Target: Thioredoxin domain-containing protein, from Lysinibacillus: MNDHRRFLKSFSTNNVGDFFPNQLTLDIEGNTIDTSEISDSPCGYFVFLAGTNCDACNFSVIEEFINKYQKFNYLMLLQGSIEKVNINMDIYSCSMRLISNQLNGNGLIPSVLVINPKGQIVANGIFNSLDILEAIAWPLLHVYNDKKED
Starting antibody, heavy-chain then light-chain variable domain, each numbered sequentially: VH: QVQLVQSGAEVKKPGSSVKVSCKASGGTFNKYTLSWVRQAPGQGLEWMGGILLLFGIPNYAQKFQGRVTITADESTSTAYMELSSLRSEDTAVYYCARDNNLGFNFAGFNVDYEVIWGQGTTVTVSS VL: QSALTQPASVSASPGQSITISCTGTSSDVGFYFFVSWYQQHPGKAPKLLIFDVSRRPSGVSHRFSGSKSGNTASLTISGLQAEDEADYYCSSFIGPGAWVFGTGTKVTVL

The two are predicted to dock like this:
């Protein structure tokens, strides 16, 4: 029986400390995106992993967060149709399994990768509210008011 | 080791409130979630709510929303659960439990799951 | 979504094996799902037996094993002993800092 192969990686599996790759393969057709800008952001980068058939995926929380913290850069990797997400940010449709494999993730959504200006993942987690998303973002948020735009 | 020590048993009247404490000895207080779980006589375990200690963010089970308040004081390494408008159905043993599943990971938090339980606090609600 | 379903009771003779099921409505896609199993003797706090579906904490007997298929997790107790007579609960996380428990299974050693 292969249902246990659908379990995501264990609680202890974690990509915190990894550097974000310079390229991602989005789907089984081999379409790719260049992600090298993630390793050289002015204030930090957030990568959201979500899906349109995900009941827990509250896109209004993501929209509220990005409107509140406009100094950061943002990307959404979305399983499903981009037309169903009305947020002003870069969004790419993808296979979440392929993305999770490339990022050494657990495949759970909705989740976020919090990435420092040098491209290192400093936090990750699932979220169901703005408060929780802000808690995950703490490594970048605790100095947010000290960050100045160039 | 680390221990969770809870306040003593309480006898309360319907309509009143109870506040149970849970003091952690040893270890870092704020890298954990602390939950409250109750067990009525002859019944199963029931999660009431918890608090993300690092940020003071509570989360409550829907059944208890509006009646339960969970707080923590980092300076004394103590968490509290207050349950208001008590009824006879609230008679139970109330446990605190501390675990390291925050629902997210920071550097230095990626370890195997662990949980410890307090000894339990019996609350009896009778007229 | 508020409770995981377990059989109310299971019994067997010493040396036999039993399996306890735990069935939920949690999705592999939407929420963080880590199944744990707890043993509880009368008057005692629960003790963690299995976390992350199938992993054993240090000091827990290899007679306890866990697995999952779809939305059903299973705890197997092999070589049943008298001290295994207790209540057993599965649990999972349904969001950051939010637990759910199974309905509980009483194990009787005959």
């Amino acid at each position: 029986m292969n249902d246990h192969r659908r379990f995501l990686k264990s609680f202890s599996t974690n990509n915190v400390g990894d550097f974000f790759p310079n390229q991602l393969t989005l789907d089984i057709e081999g379409n790719t995106i260049d992600t090298s800008e993630i390793s050289d952001s002015p204030c930090g980068y957030f990568v959201f992993l979500a899906g349109t058939n995900c009941d827990a995926c509250n896109f209004s929380v993501i929209e509220e967060f990005i409107n509140k913290y406009q100094k950061f850069n943002y990307l959404m990797l979305l399983q499903g149709s981009i037309e169903k997400v009305n947020i002003n940010m870069d969004i790419y449709s993808c296979s979440m399994r392929l993305i999770s494999n490339q990022l050494n993730g657990n495949g759970l959504i909705p989740s976020v990768l919090v990435i420092n200006p040098k491209g290192q993942i400093v936090a990750n987690g699932i979220f169901n509210s703005l408060d929780i998303l802000e808690a995950i973002a703490w490594p970048l948020l605790h100095v947010y008011n000290d960050k100045k735009e160039d | 080791q680390v221990q969770l020590v809870q306040s003593g048993a309480e006898v309360k009247k319907p309509g009143s409130s109870v506040k149970v404490s849970c003091k952690a000895s040893g270890g870092t207080f704020n890298k954990y979630t602390l939950s409250w779980v109750r067990q009525a006589p002859g019944q199963g375990l029931e999660w009431m709510g918890g608090i993300l200690l690092l940020f003071g963010i509570p989360n409550y089970a829907q059944k208890f929303q509006g009646r339960v308040t969970i707080t923590a004081d980092e300076s004394t390494s103590t968490a509290y659960m207050e349950l208001s408008s008590l009824r006879s159905e609230d008679t139970a043993v109330y446990y605190c439990a501390r675990d390291n599943n925050l629902g997210f990971n920071f550097a230095g938090f990626n370890v195997d799951y662990e949980v410890i339980w307090g000894q339990g606090t019996t609350v009896t609600v009778s007229s | 979504q508020s409770a995981l379903t377990q059989p109310a009771s299971v019994s067997a003779s010493p040396g036999q094996s039993i399996t306890i099921s735990c069935t939920g409505t949690s999705s592999d896609v939407g929420f963080y799902f880590f199944v744990s199993w707890y043993q509880q003797h009368p008057g005692k706090a629960p003790k963690l037996l299995i976390f992350d579906v199938s992993r054993r904490p240090s000091g827990v007997s290899h007679r306890f094993s866990g697995s999952k298929s779809g939305n059903t997790a299973s705890l197997t107790i092999s070589g049943l002993q008298a001290e295994d007579e207790a209540d057993y609960y599965c649990s999972s996380f349904i969001g950051p800092g939010a637990w759910v428990f199974g309905t509980g299974t009483k194990v009787t050693v005959l």

The structures and the binding outcomes below all come from computation; none has been measured in a laboratory.

The first round makes one swap in the first light-chain CDR loop, Tyr32Met. In the starting design, light-chain Tyr32 rests against the target's Leu108 and Ile126. The swap is predicted to impair binding, so Tyr32 stays. The variant's placement on the target is too uncertain for its contacts to be read. Methionine is still hydrophobic but has no aromatic ring, and losing that ring beside Leu108 and Ile126 may be what costs the design here.

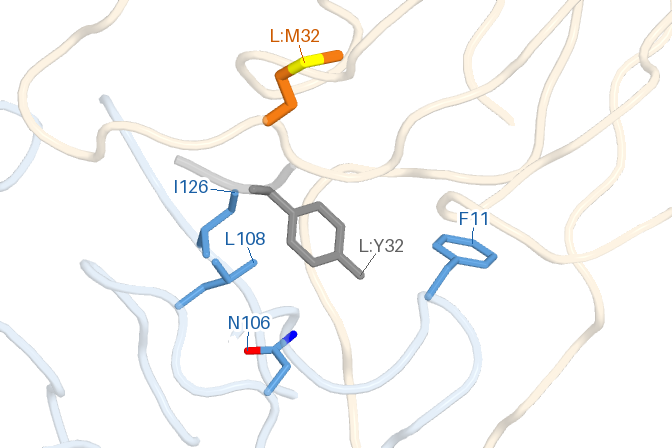
Light-chain Tyr32Met laid onto the earlier design's pose, with the old side chain in gray, the new one in orange, and the target's Phe11, Asn106, Leu108 and Ile126 in blue. These views use one predicted model apiece and draw its polar contacts as dashes; the description keeps to bonds found in a majority of the models.

The next round turns to the neighboring light-chain residue with Phe33Gly. Phe33 only grazes the target's Leu108. The variant ranks higher in the calculation, and Gly33 enters the template. Glycine makes no lasting contact of its own, but the whole pose shifts: light-chain Phe93 now meets the target's Ile126, while heavy-chain Phe104 gives up its contact with Ala135. One plausible reading is that a large ring doing little at the interface is cheap to remove, and that its absence leaves room for the shift.

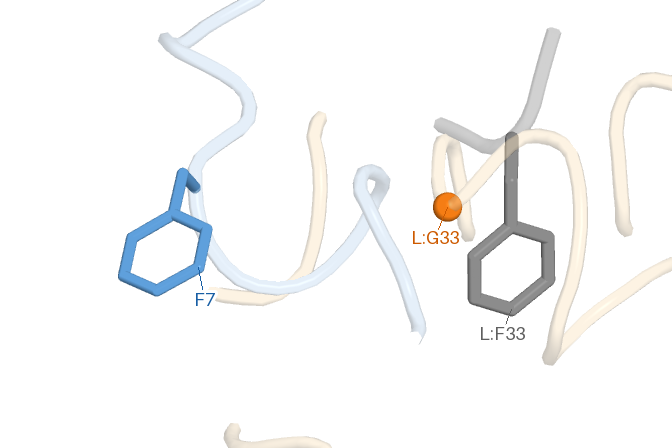
Light-chain Phe33Gly, with the target's Phe7 drawn.

Asn110Ser follows, in the long third CDR loop of the heavy chain. Heavy-chain Asn110 lies against the target's Asn14. The calculation sees no real difference between the two versions, so the swap is predicted to be harmless and the template keeps Asn110. Serine is polar too, but shorter, and it no longer holds a steady contact with the target. The contact with Asn14 therefore seems to contribute little.

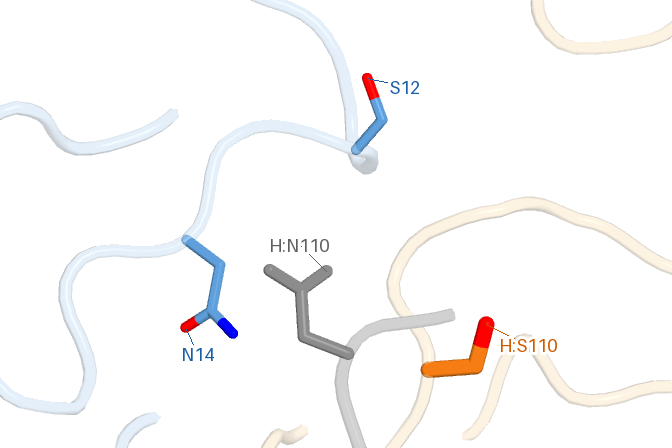
Heavy-chain Asn110Ser, with the target's Ser12 and Asn14 drawn.

Phe106Tyr is tried in the same heavy-chain loop. Phe106 sits against the target's Ala123, Ile136 and Pro139. The swap is predicted to improve binding, and Tyr106 joins the template. Tyrosine keeps all three contacts, and its side chain adds a hydrogen bond to the backbone of the target's Ala135. Light-chain Phe93 also gains a contact with the target's Phe11. The likely benefit is that tyrosine retains the aromatic ring and adds a polar group that finds a partner.

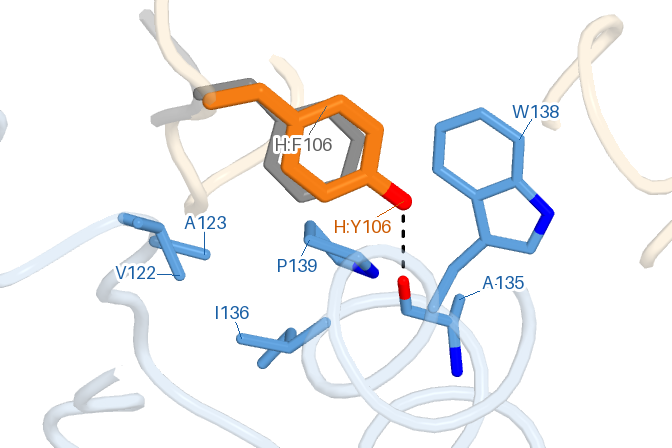
Heavy-chain Phe106Tyr, with the target's Val122, Ala123, Ala135, Ile136, Trp138 and Pro139 drawn.

A few residues earlier in that loop, the round's swap is Gly103Asp. Heavy-chain Gly103 has no side chain to offer, but its backbone hydrogen-bonds with the backbone of the target's Ile126. The calculation strongly disfavors aspartate, and Gly103 is retained. No reliable placement emerges for the variant, so the fate of that hydrogen bond is unknown. Aspartate brings both bulk and negative charge to a spot beside a hydrophobic residue, and either could be the problem.

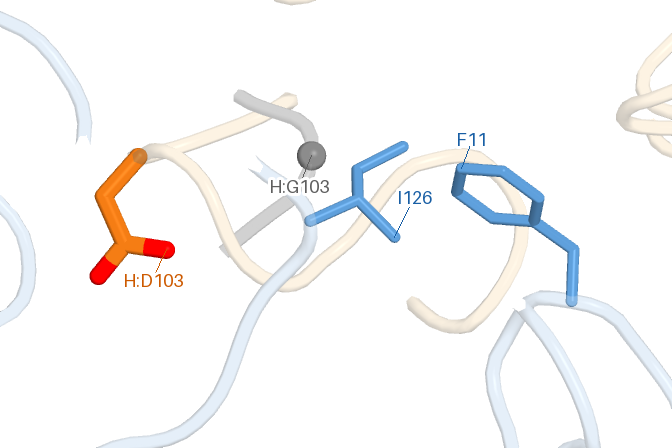
Heavy-chain Gly103Asp laid onto the earlier design's pose, with the target's Phe11 and Ile126 drawn.

Asn100Pro comes next, near the start of the same loop. Heavy-chain Asn100 has no steady contact with the target. Proline ranks higher in the prediction and is carried forward. It does not touch the target either, so the contacts do not explain the gain. Proline is more rigid than asparagine, and a stiffer loop is one possible cause.

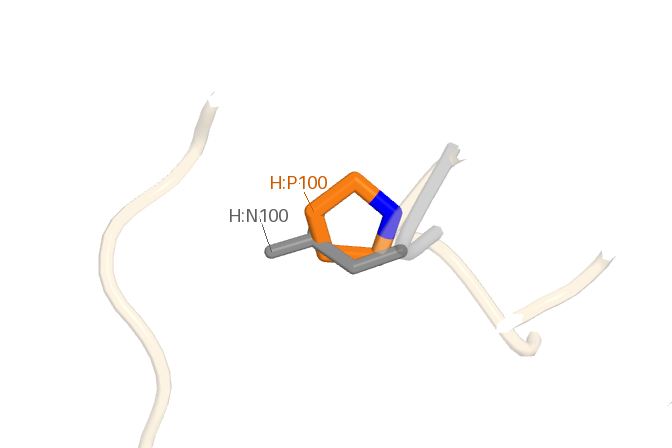
Heavy-chain Asn100Pro, where no target residue is close enough to be drawn.

The following round combines three swaps: heavy-chain Tyr106Val + light-chain Ser26Asp + light-chain Tyr32Met. Tyr106 has the contacts and the hydrogen bond described above, Ser26 touches nothing steadily, and Tyr32 rests against the target's Leu108 and Ile126. Together they are predicted to bind better than the template, and all three are kept. Val106 retains only Pro139, and neither Asp26 nor Met32 holds a steady contact. The pose shifts, however. Heavy-chain Phe104 regains Ala135, Asn105 reaches Asn124, and Phe109 meets Trp138. In exchange, the Gly103 backbone hydrogen bond disappears, as do light-chain Phe31's contact with Ala56 and Phe93's with Phe11. The new heavy-chain contacts may outweigh the losses, but this round cannot say which swap is responsible. Tyr32Met fared worse when tried alone in the starting design.

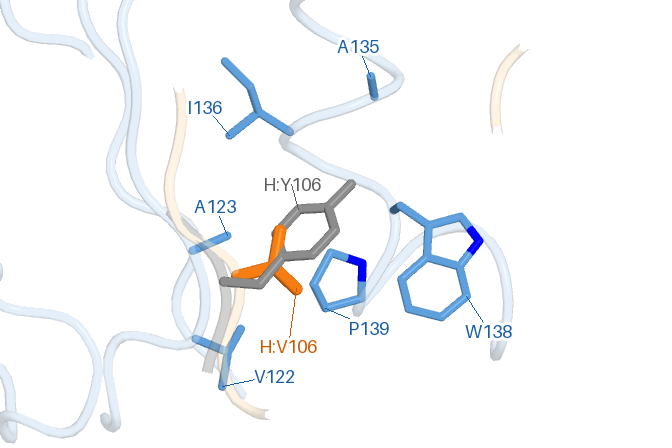
Heavy-chain Tyr106Val, with the target's Val122, Ala123, Ala135, Ile136, Trp138 and Pro139 drawn.

Another triple is heavy-chain Phe109Ile + light-chain Asp26Glu + light-chain Phe34Tyr. Phe109 rests against the target's Trp138 and Phe34 against its Leu108, while Asp26 has no steady contact. The combination ranks far lower in the calculation, and the template is unchanged. The variant cannot be placed with confidence. Losing the ring at 109 or adding a hydroxyl group beside Leu108 could each do harm, but the swaps are not separated.

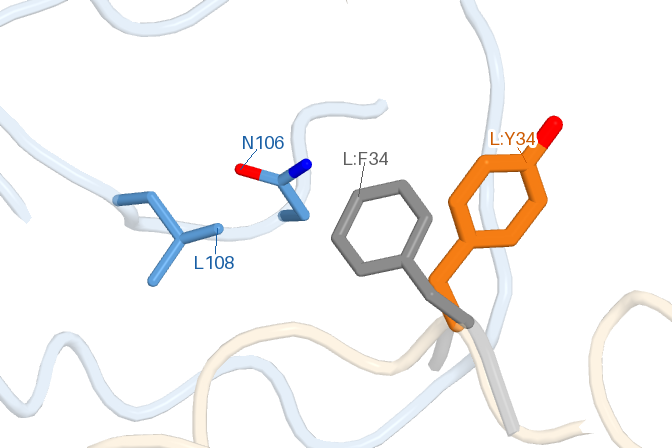
Light-chain Phe34Tyr laid onto the earlier design's pose, with the target's Asn106 and Leu108 drawn.

The light chain then receives Ser27Asn + Asp52Gly + Pro96Asn, one swap in each of its three CDR loops. Ser27 touches nothing steadily, Asp52 just reaches the target's Ser12, and Pro96 lies against Ile126, Phe127 and Asn128. The set is predicted to be very harmful, and all three original residues stay. Again there is no dependable pose to inspect. Pro96 has the most contact to lose, and polar asparagine may suit Ile126 and Phe127 poorly, though the blame cannot be assigned.

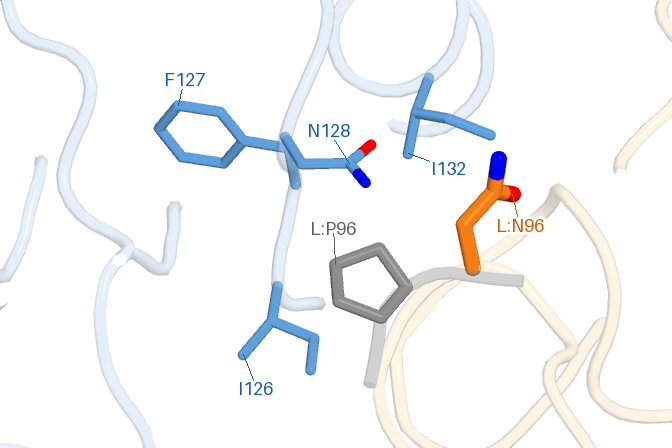
Light-chain Pro96Asn laid onto the earlier design's pose, with the target's Ile126, Phe127, Asn128 and Ile132 drawn.

Phe104Gln returns to the third heavy-chain loop. Phe104 sits against the target's Ala135 and Ile136. Glutamine is predicted to bind far worse, and Phe104 remains. The variant's position is too uncertain to list contacts. The probable reason is polarity: glutamine is a poor substitute for an aromatic ring between two hydrophobic residues.

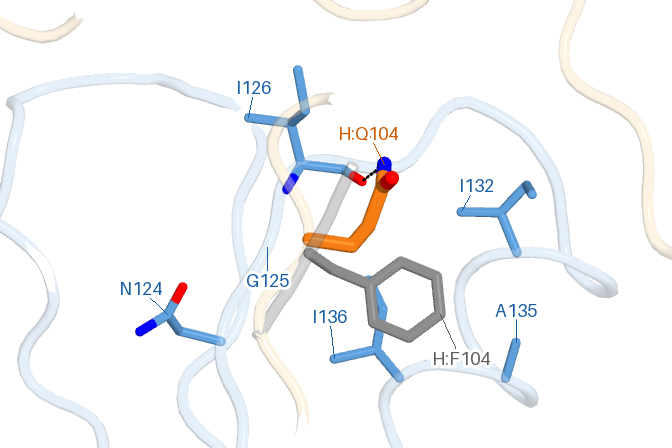
Heavy-chain Phe104Gln, with the target's Asn124, Gly125, Ile126, Ile132, Ala135 and Ile136 drawn.

In the next round, Val106Tyr revisits heavy-chain position 106 on its own. Val106 touches only the target's Pro139. Tyrosine ranks lower in the prediction, so valine stays. Tyr106 does recover Ala123, Ile136 and the hydrogen bond to the backbone of Ala135, while keeping Pro139. But the pose shifts, and heavy-chain Asn105 loses Asn124, heavy-chain Phe109 loses Trp138, and light-chain Phe34 loses Leu108. The larger side chain seems to gain its own contacts at its neighbors' expense.

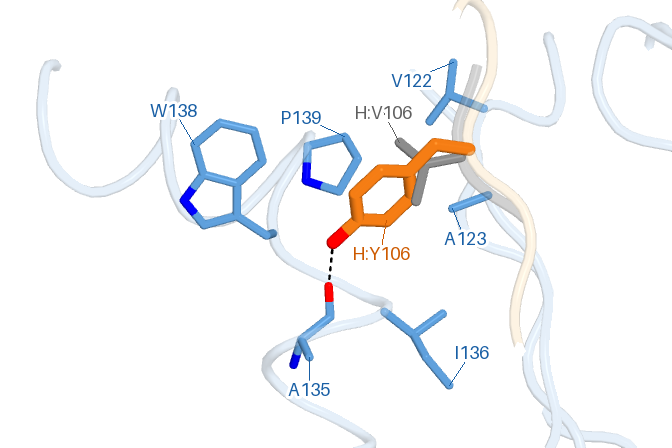
Heavy-chain Val106Tyr, with the target's Val122, Ala123, Ala135, Ile136, Trp138 and Pro139 drawn.

Phe93Tyr alters the third light-chain loop, where Phe93 rests against the target's Ile126. The calculation disfavors the swap, and Phe93 is kept. Tyr93 has no steady contact. As the pose moves, light-chain Pro96 trades Phe127 and Asn128 for Ile132. The added hydroxyl group may be unwelcome beside Ile126.

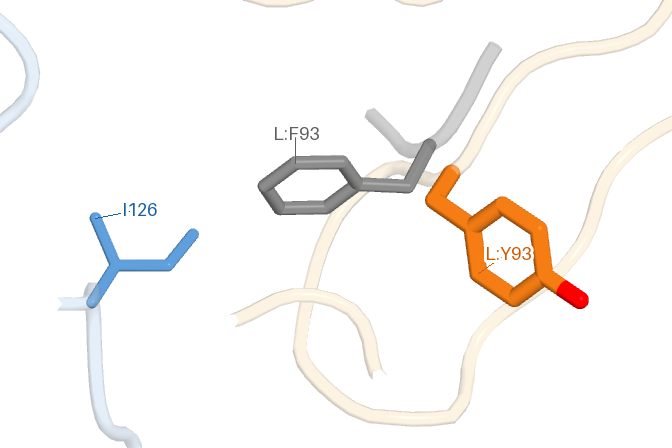
Light-chain Phe93Tyr, with the target's Ile126 drawn.

Leu52Val is a small change in the second heavy-chain CDR loop. Leu52 makes only slight contact with the target's Ile132. Even so, the variant is predicted to bind far worse, and Leu52 stays. No trustworthy pose is available, and so light a contact does not account for so large a drop. Valine is shorter than leucine, which may matter to how the loop itself is supported.

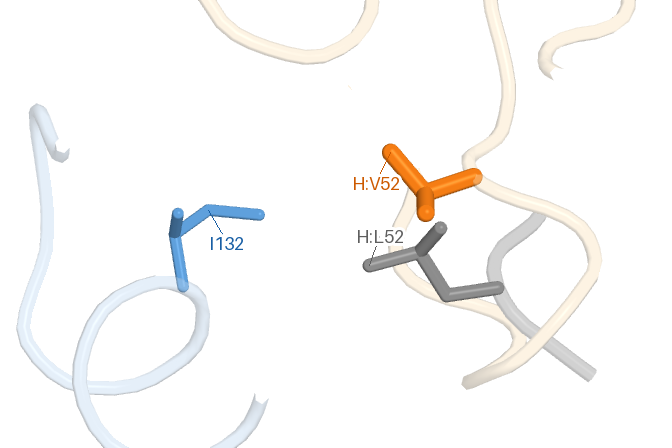
Heavy-chain Leu52Val, with the target's Ile132 drawn.

Light-chain position 26 is then changed by itself, with Asp26Tyr. Asp26 has no steady contact with the target. Tyrosine is predicted to impair binding, and the template holds on to aspartate. Tyr26 touches nothing steadily either, yet the pose shifts: light-chain Phe31 loses Ile126, Phe34 loses Leu108, and Pro96 exchanges Phe127 for Ile132. A bulky ring in place of a small charged side chain may disturb the loop that carries Phe31 and Phe34.

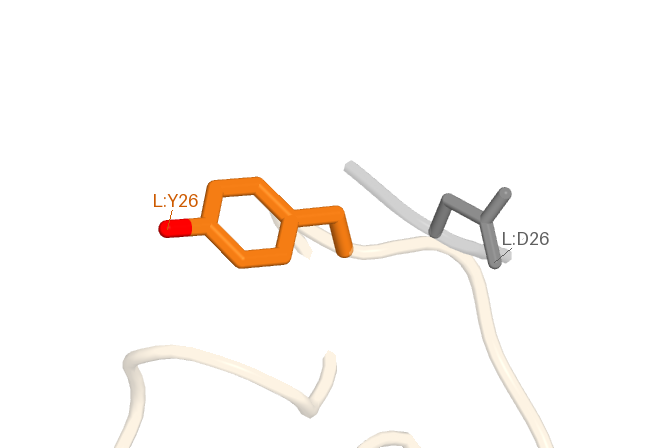
Light-chain Asp26Tyr, with the old binder laid onto the new pose; no target residue is close enough to be drawn.

Leu54Val goes into the second heavy-chain loop, where Leu54 lies against the target's Trp138. The variant ranks far lower in the calculation, and Leu54 remains. Val54 loses its hold on Trp138. The light chain shifts as well: Phe31 and Phe34 both lose Leu108, and Pro96 swaps Phe127 for Ile132. Valine's shorter side chain probably leaves Trp138 poorly covered.

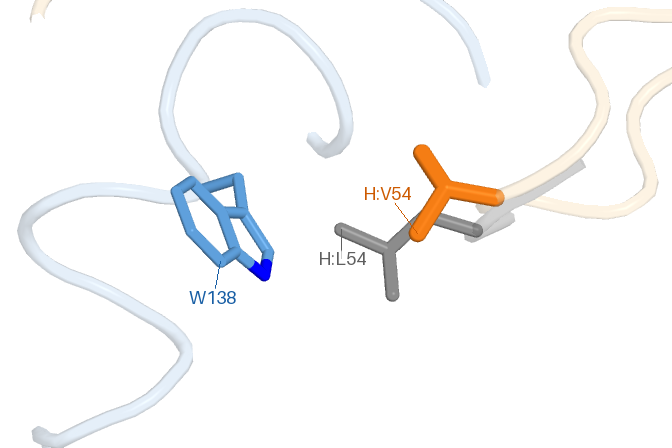
Heavy-chain Leu54Val, with the target's Trp138 drawn.

Heavy-chain Phe109Met + light-chain Ser27Asp + light-chain Phe34Arg form another combined round. Phe109 meets the target's Trp138, Phe34 meets its Leu108, and Ser27 has no steady contact. The trio is predicted to be harmful, and none of it is adopted. Met109 still covers Trp138 and Asp27 touches nothing steadily, but Arg34 merely brushes Ser12, and light-chain Pro96 gives up Phe127 and Asn128 for Ile132. A positive charge in place of a ring beside Leu108 is a likely weakness, though the swaps were not tested apart.

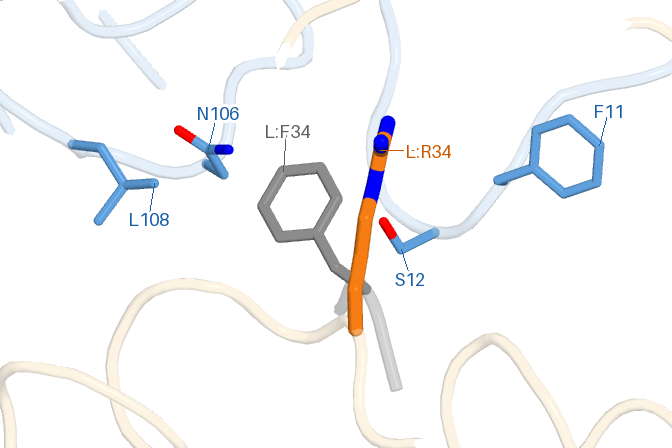
Light-chain Phe34Arg, with the target's Phe11, Ser12, Asn106 and Leu108 drawn.

The best design overall is therefore the template formed by the round that joined Val106, Asp26 and Met32. It also carries light-chain Gly33 and heavy-chain Pro100, and it is predicted to bind far better than the starting antibody.

Best design, heavy-chain then light-chain variable domain: VH: QVQLVQSGAEVKKPGSSVKVSCKASGGTFNKYTLSWVRQAPGQGLEWMGGILLLFGIPNYAQKFQGRVTITADESTSTAYMELSSLRSEDTAVYYCARDPNLGFNVAGFNVDYEVIWGQGTTVTVSS VL: QSALTQPASVSASPGQSITISCTGTDSDVGFMGFVSWYQQHPGKAPKLLIFDVSRRPSGVSHRFSGSKSGNTASLTISGLQAEDEADYYCSSFIGPGAWVFGTGTKVTVL

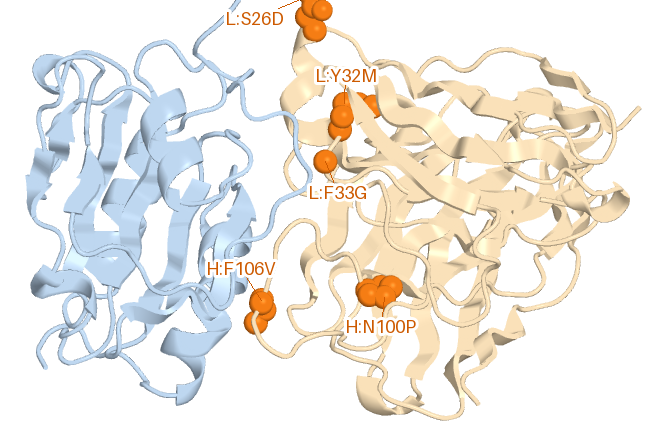
The whole final complex, with the target in pale blue, the binder in pale orange, and the side chains that differ from the start shown as orange spheres.

For this target, the predictions favor a binder that covers a largely hydrophobic surface. On the heavy chain, Phe104 against Ala135 and Ile136 should stay aromatic rather than polar, and Leu54 against Trp138 should keep its full length. Leu52 should also stay leucine, although its contacts do not show why. Phe109 covers Trp138 as well, but its replacements were tried only in combinations. Gly103 should not become aspartate. Position 106 depends on its surroundings: tyrosine is favored over phenylalanine in an early template, and valine over tyrosine in the later one, where the smaller residue leaves neighboring contacts intact.

On the light chain, Phe93 against Ile126 is favored without a hydroxyl group. Phe34 beside Leu108 and Pro96 along Ile126, Phe127 and Asn128 look worth keeping, with less certainty because their swaps came in groups. Away from direct contact, the predictions favor Gly33 over phenylalanine, Pro100 over asparagine, and Asp26 over tyrosine. Met32 is disfavored alone at the start but accepted within the successful trio, so its own value remains open. The broadest caution is to judge a swap by the whole interface, since a residue can gain contacts while its neighbors lose more.